The target is a Surface-adhesin protein E-like domain-containing protein from Paraburkholderia.

Target sequence: MKKRIVLAMLVASAVAQAAEWQVVSLDATVNSAIEKTMLKRHGSHVLVWERRDYAKLQFTRQGDAYDEALMREDIDCANDTMKFLSMKMTAGGKEVSSVDQETPTMQIQPDSLAYSVERAVCTP

Starting nanobody, numbered sequentially along the chain: QVQLQESGGGLVQAGGSLRLSCAASGRTFSIDYMGWFRQAPGTEREFVAAINTRYLNTYYADSVKGRFTISIDKAKNTVYLQMNSLKPEDTAVYYCAAIIVDYFFTNYYYWGQGTQVTVSS

Predicted starting complex, target first:
């Protein structure tokens, strides 16, 4: 008589790794945070995800309205410049617009929101 | 660089109507949106309605949809807010806004002086 042995397989639960957001905004009109686990450094440049949550509704020139934006940014720590690589705009939890086109490079101004991001990602 | 002059506020009974006007002057060619915000005592200024000056598409807060209508007279650089079926919770100072959007998606707001709307029960 052959006995059938049925081996029960334990299903291991995978724990999804959560994003780690650091708040960097001091502006009462916008809450800004950067994502800490996905920073990428290329020489003096740091690639970072920033999320902004706006107190006031924001608009695109093309007629979209949004209250949250997720941006990919390129910060040049050596020259104090930055550009946006992409932006995803959300209203009520739904994407309403996206832009994958880079902006021109801009100089980071003292006491700006971009300066708060630069300080957060460029310090040792 | 943008000046805004509001008019049309006042006291009205619940269920009544008012029409607000806002005339823009100065650098009006650069304005991307005109709109209305409101603020009741002890609250933050909240969005009411906006109109894109080029494409004329409109936006409304959920609390005013179907009751309020925004429109623009481009020749006069004047925006209107027709407020119908007014409720006591519509009581606030109403501010006209002009909105300029830059290359970096920054919204710059220019504000009028405000006009009081009071809706009595």
């Amino acid at each position: 008589m052959k006995k059938r042995i049925v081996l029960a397989m334990l299903v291991a639960s995978a724990v999804a790794q959560a994003a780690e957001w650091q708040v960097v905004s001091l502006d009462a009109t916008v809450n800004s945070a950067i994502e800490k686990t996905m920073l990428k450094r290329h020489g003096s440049h740091v690639l970072v995800w920033e999320r902004r949550d706006y107190a006031k509704l924001q608009f695109t020139r093309q007629g979209d309205a949004y209250d949250e934006a997720l941006m990919r940014e390129d910060i040049d720590c050596a020259n104090d410049t930055m550009k946006f690589l992409s932006m995803k705009m959300t209203a009520g939890g739904k994407e309403v617009s996206s832009v994958d086109q880079e902006t021109p490079t801009m100089q980071i101004q003292p006491d700006s929101l971009a300066y708060s991001v630069e300080r957060a990602v460029c310090t040792p | 660089q943008v000046q805004l002059q509001e008019s049309g506020g006042g006291l009205v009974q619940a269920g009544g109507s008012l029409r607000l006007s806002c005339a823009a002057s100065g650098r009006t060619f650069s304005i991307d949106y005109m709109g209305w915000f409101r603020q009741a005592p002890g609250t933050e200024r909240e969005f009411v309605a906006a109109i894109n000056t080029r494409y004329l598409n409109t936006y409304y807060a959920d609390s005013v949809k179907g009751r309020f209508t925004i429109s623009i007279d481009k020749a006069k650089n004047t925006v209107y807010l027709q407020m119908n079926s007014l409720k006591p919770e519509d009581t606030a100072v109403y501010y006209c806004a002009a909105i300029i959007v830059d290359y970096f998606f920054t919204n710059y707001y220019y504000w009028g002086q405000g006009t009081q709307v009071t809706v009595s029960s």

Every structure and change in binding here is a computed prediction, not a laboratory measurement.

## Four aromatic positions

What would you expect from Y55F+Y59L+Y103F+F104Y? The binder's Y55 rests on target Q62, and its Y59 covers target F59 and G63 to A65, hydrogen-bonding to G63's backbone. In CDR3, Y103 grazes target T103, while F104 lies against target F84, T103 and M106.

Expect stronger predicted binding, making this mutant the incumbent. Y104 adds target P104 to its contacts, L59 keeps only target F59, and F55 and F103 make glancing contact. Wider coverage by the tyrosine may help, but no swap is isolated.

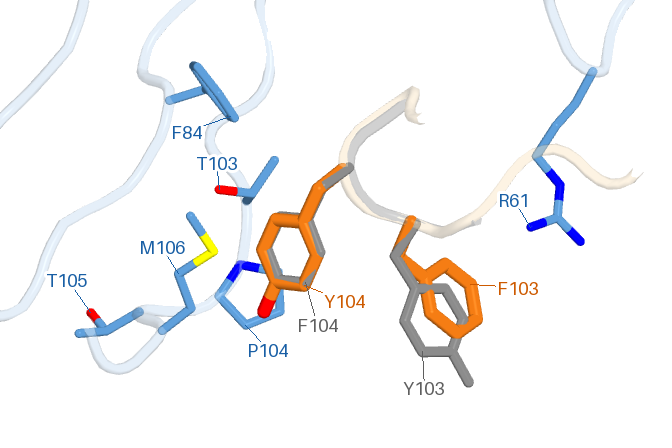
F104Y and Y103F, old side chains gray and new ones orange, with target residues including F84, P104 and M106 in blue. In every panel, a dashed line is a polar contact in that particular model; some don't hold up in repeat predictions, and the text doesn't count them.

## CDR2 and CDR3 together

What's the verdict on A50V+L59H+Y104L+N107Y? The binder's A50 and L59 both touch target F59, and Y104 covers the patch around target F84. N107 lies against target Q58 and hydrogen-bonds to F59's backbone.

Strongly unfavourable in the prediction, with no reliable binding pose. Losing the asparagine's amide or the ring at 104 could be responsible, as could crowding at 50.

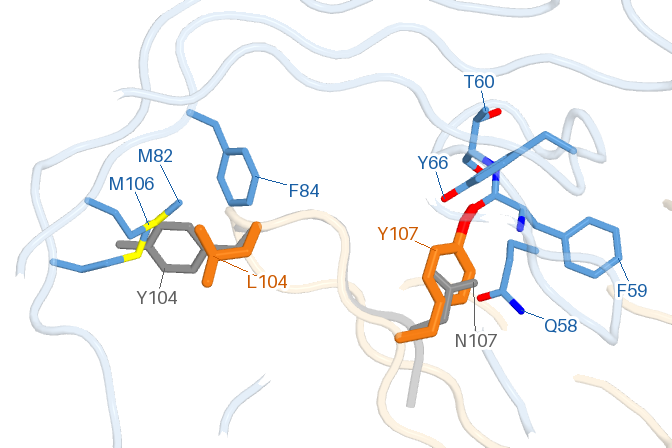
Y104L and N107Y with target Q58, F59, F84 and M106.

## Positions 101 and 102

Can you predict the consequence of V101M+D102S? The binder's V101 touches target F59 and R61, hydrogen-bonding to R61 through its own backbone. D102 only brushes that arginine.

Probably weaker engagement, so the incumbent stays. M101 touches target T60 and R61 but loses the hydrogen bond, and S102 has no lasting contact. The binder's Y104 leaves target F84, and new hydrogen bonds form to target R52, suggesting that the loop has shifted.

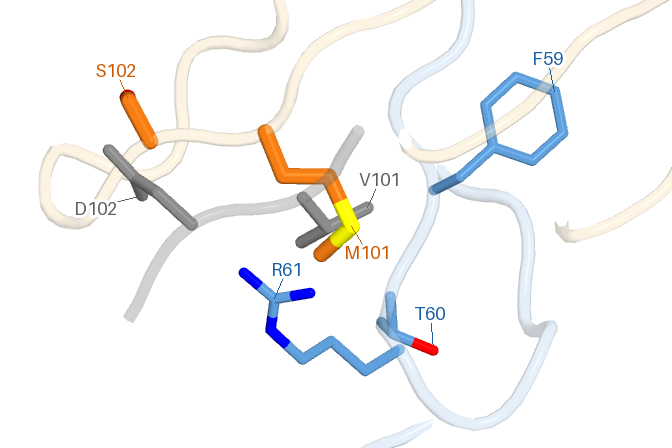
V101M and D102S with target F59, T60 and R61.

## Trading ring and chain

What should I99Y+F103L do? In CDR3, I99 sits against target F59, while F103 skims target R61 and T103.

Expect much weaker predicted binding, with no dependable pose. Several binder side chains already surround target F59, so a tyrosine may not fit there, though the leucine's share is unknown.

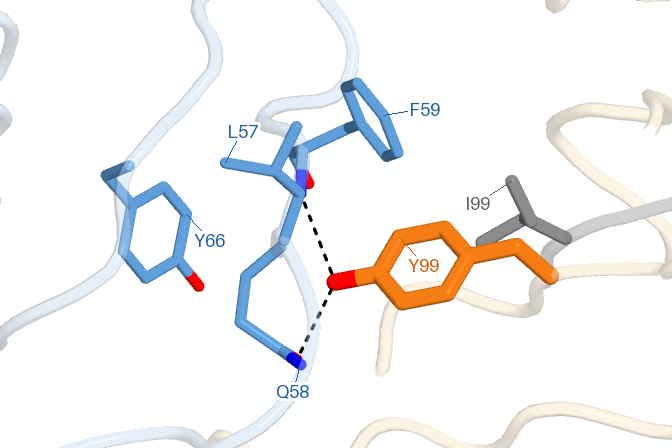
I99Y with target L57, Q58, F59 and Y66.

## Along CDR3

How does I99L+V101I+F105I+N107D fare? The binder's I99, V101 and N107 all meet target F59, with V101 also holding R61. Its F105 lies on target M87, V99 and T103.

Very poorly: the prediction finds no convincing complex. The swaps look conservative, but isoleucine lacks a ring's broad face, and aspartate cannot donate a hydrogen bond as asparagine can. Either might matter.

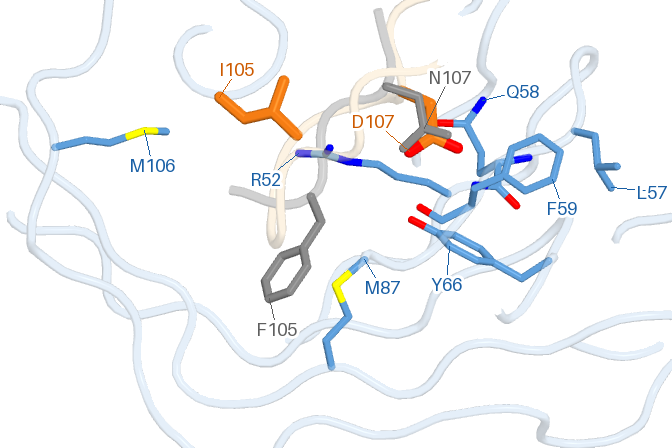
F105I and N107D, laid onto the earlier design's pose, with target Q58, F59 and M87.

## A tyrosine and a charge

What follows from Y33V+R54E? In CDR1, Y33 contacts target F59, T60 and G63, hydrogen-bonding to the backbones of the latter two. In CDR2, R54 sits near target R61, positive beside positive.

Probably stronger engagement, and this mutant becomes the incumbent. V33 keeps only target F59, and E54 has no stable partner. The binder's N57 gains a hydrogen bond to target Q62's backbone, while L59 and V101 leave target F59. Relief of charge repulsion is a plausible reason; evidently the tyrosine's hydrogen bonds are dispensable in this pairing.

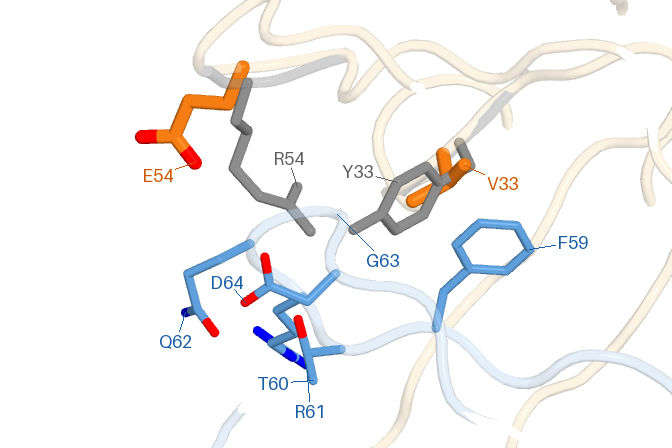
Y33V and R54E with target F59, T60, R61 and G63.

## Moving a hydroxyl

What would you expect from V101T+Y109F? The binder's V101 holds target R61. Its Y109 rests on target K56 and hydrogen-bonds to L57's backbone.

Expect far weaker modelled binding, without a trustworthy pose. Phenylalanine lacks the hydroxyl for that bond, and threonine makes a nonpolar contact partly polar. Their effects cannot be separated.

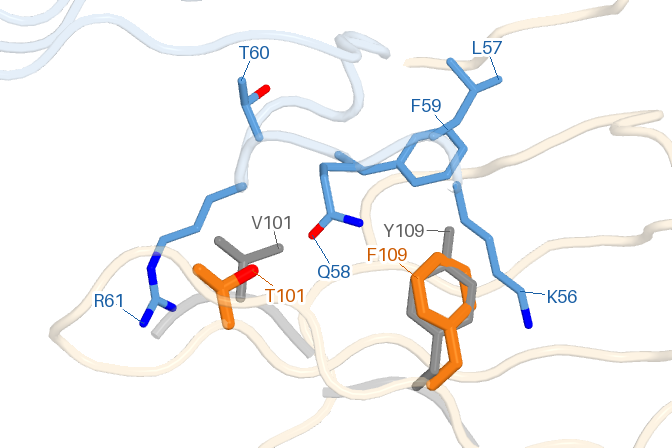
Y109F and V101T with target K56, L57 and R61.

## Two CDR3 tyrosines

What's the verdict on Y104W+Y109Q? The binder's Y104 covers target F84, T103, P104 and M106, and in the incumbent also hydrogen-bonds to P104's backbone. Y109 holds target K56 and L57.

Strongly unfavourable, as computed. Q109 preserves the tyrosine's contacts. W104 keeps target F84 and M106 but trades T103 and P104 for M82, Q107 and A114, while the binder's F105 leaves target V99. The larger ring may displace the loop, so new contacts need not mean a better fit.

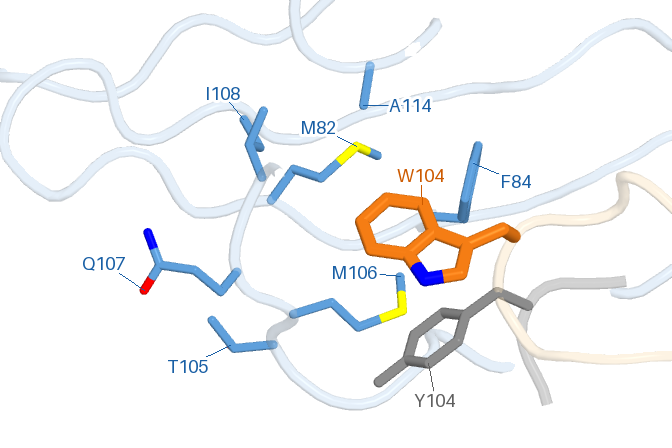
Y104W with target M82, F84, M106, Q107 and A114.

## Around the target's arginine

Can you predict the effect of N52L+V101K+F103H+Y104M? The binder's N52 hydrogen-bonds to target R61's backbone and touches Q62. V101 and, faintly, F103 also meet R61, while Y104 covers the F84 patch.

Probably much weaker engagement, and no credible pose emerges. Leucine cannot make the amide's bond, lysine brings positive charge toward an arginine, and methionine gives up the ring. Any could contribute.

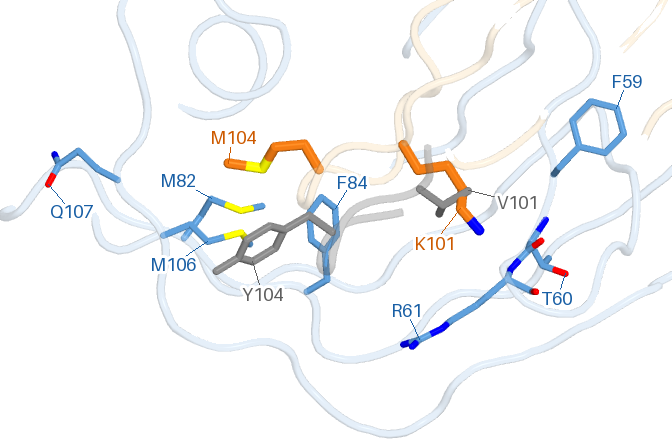
Y104M and V101K with target R61, F84 and M106.

## Positions 105 and 107

What should F105Y+N107I do? The binder's F105 lies on target M87, V99 and T103, and N107 bonds to target F59's backbone.

Expect a large drop in predicted binding, with no settled pose. A hydroxyl may be unwelcome on that mostly greasy patch, and isoleucine offers no side-chain hydrogen bond.

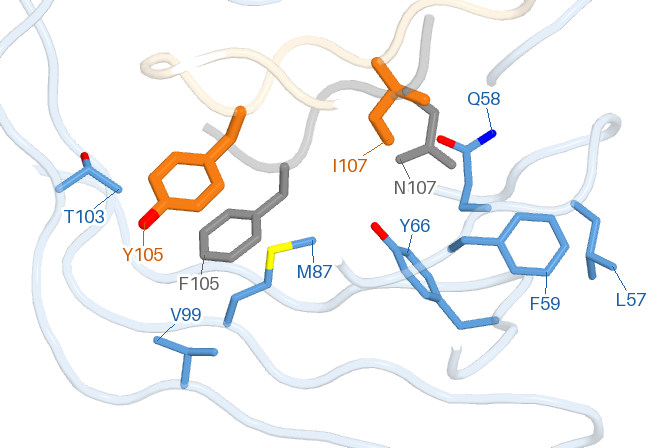
F105Y and N107I, laid onto the earlier design's pose, with target F59, M87 and V99.

## Phenylalanine and arginine

How does V101F+Y109R fare? The binder's V101 sits against target R61, and Y109 against target K56 and L57.

Very unfavourably, with the modelled pose left uncertain. A ring may be too bulky at 101, and arginine at 109 would put positive charge beside the target's lysine.

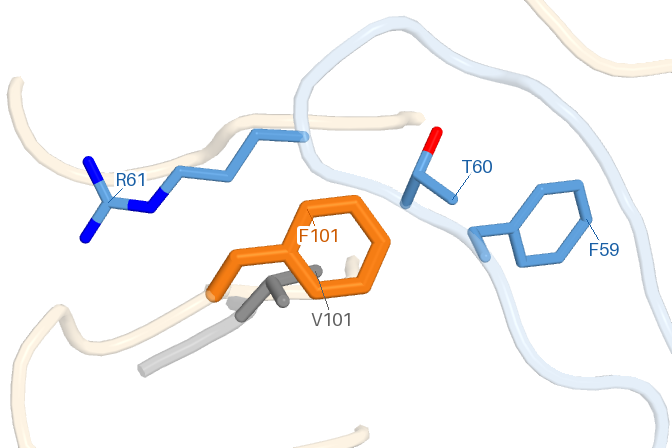
V101F, laid onto the earlier design's pose, with target F59, T60 and R61.

## CDR1 and CDR3 together

What follows from D32E+V33I+D102Q+N107L? The binder's D32 and D102 lightly touch target R61, V33 meets target F59, and N107 bonds to F59's backbone.

Probably far weaker engagement, with no reliable complex. Every mutant that replaces N107 has lost its pose, which points to that amide, although other swaps always accompany it.

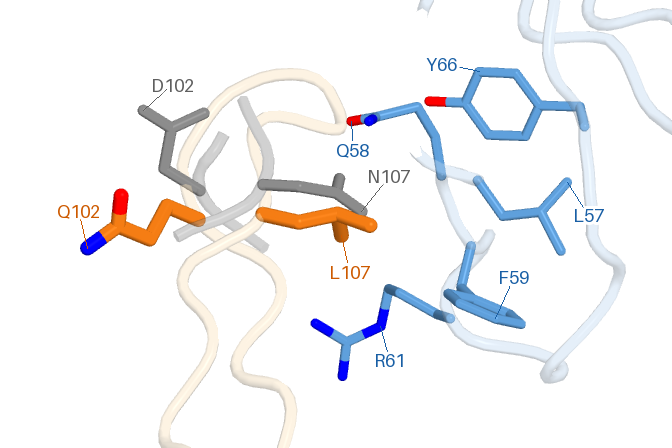
N107L and D102Q with target Q58, F59 and R61.

## A pair of leucines

What would you expect from F103L+Y109L? The binder's F103 grazes target R61 and T103, while Y109 holds target K56 and L57.

Expect much weaker predicted binding. L103 finds target M106, but L109 makes no lasting contact. The binder's Y104 loses target T103 and its bond to P104, and V33 leaves target F59. Losing the anchor at 109 may let the interface slip.

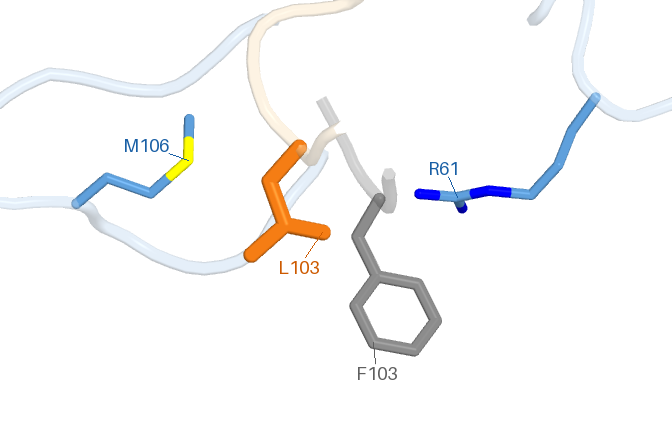
F103L with target R61 and M106.

## Histidine and isoleucine

What's the verdict on N57H+F103I? The binder's N57 hydrogen-bonds to target Q62's backbone, and F103 still only skims target R61 and T103.

Favourable: predicted binding improves, and this mutant takes over as incumbent. I103 settles against target P104. H57 merely brushes target Q62, but the binder's N52 picks up a bond to that backbone. A snugger fit on the proline may help. Leucine at 103 appears only alongside other swaps, so it offers no clean comparison.

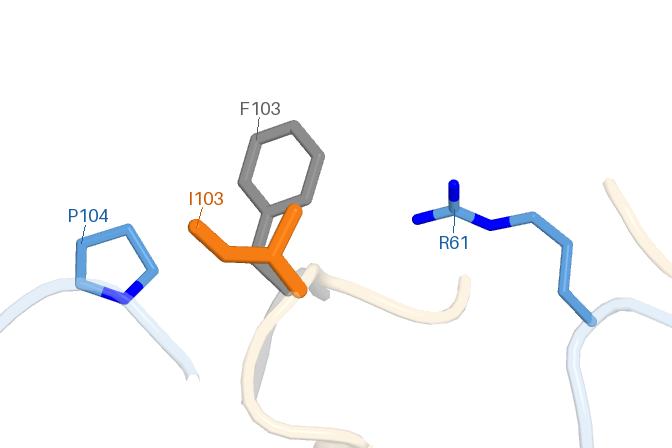
F103I with target R61 and P104.

## Positions 101 and 109

Can you predict the consequence of V101I+Y109N? The binder's V101 holds target R61, while Y109 now touches target F59 as well as K56 and L57.

Probably much weaker engagement. I101 keeps the backbone bond and adds target T60, but N109 has no steady partner. The binder's N52 also loses its bond to target Q62, and F105 leaves target M89. Asparagine is likely too short to stand in for tyrosine.

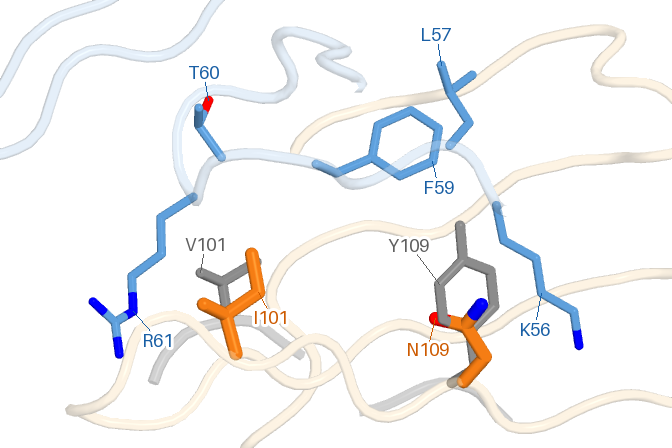
V101I and Y109N with target K56, L57, T60 and R61.

## What this target asks of a binder

The best design carries Y33V+R54E+Y55F+N57H+Y59L+Y103I+F104Y. It has a confidently modelled interface and is predicted to bind far better than the starting nanobody.

Its sequence: QVQLQESGGGLVQAGGSLRLSCAASGRTFSIDVMGWFRQAPGTEREFVAAINTEFLHTLYADSVKGRFTISIDKAKNTVYLQMNSLKPEDTAVYYCAAIIVDIYFTNYYYWGQGTQVTVSS

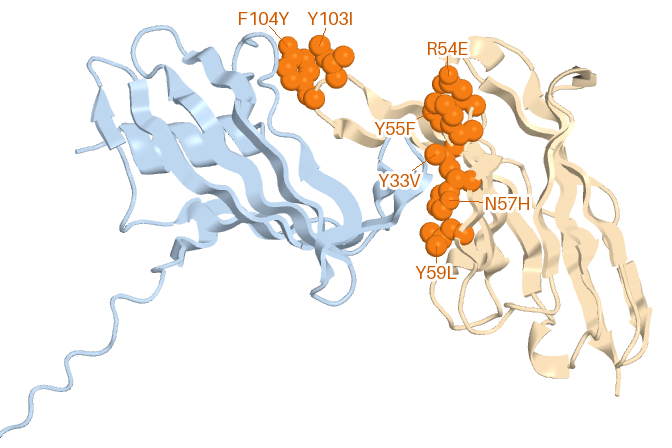
The final complex, target pale blue and binder pale orange, with side chains that differ from the start as orange spheres.

The predictions favor a nonpolar cradle for target F59, built from the binder's V33, F37, F47, A50, I99 and Y109. They also favor side chains that hydrogen-bond to the target's backbone: N52 to R61 and Q62, N107 to F59, and Y109 to L57. Target R61 suits a salt bridge from the binder's D32 and a compact valine at 101.

On the neighbouring hydrophobic surface, the binder's I103 meets target P104, Y104 spans target F84 to M106's side chain and bonds to P104, and F105 covers target M87, M89 and V99.

The predictions argue against positive charge near target R61 or K56, extra bulk at binder positions 99, 101 and 104, losing the rings at 104 and 105, and replacing N107 or Y109. Since every mutant combines swaps, each of these preferences remains an inference.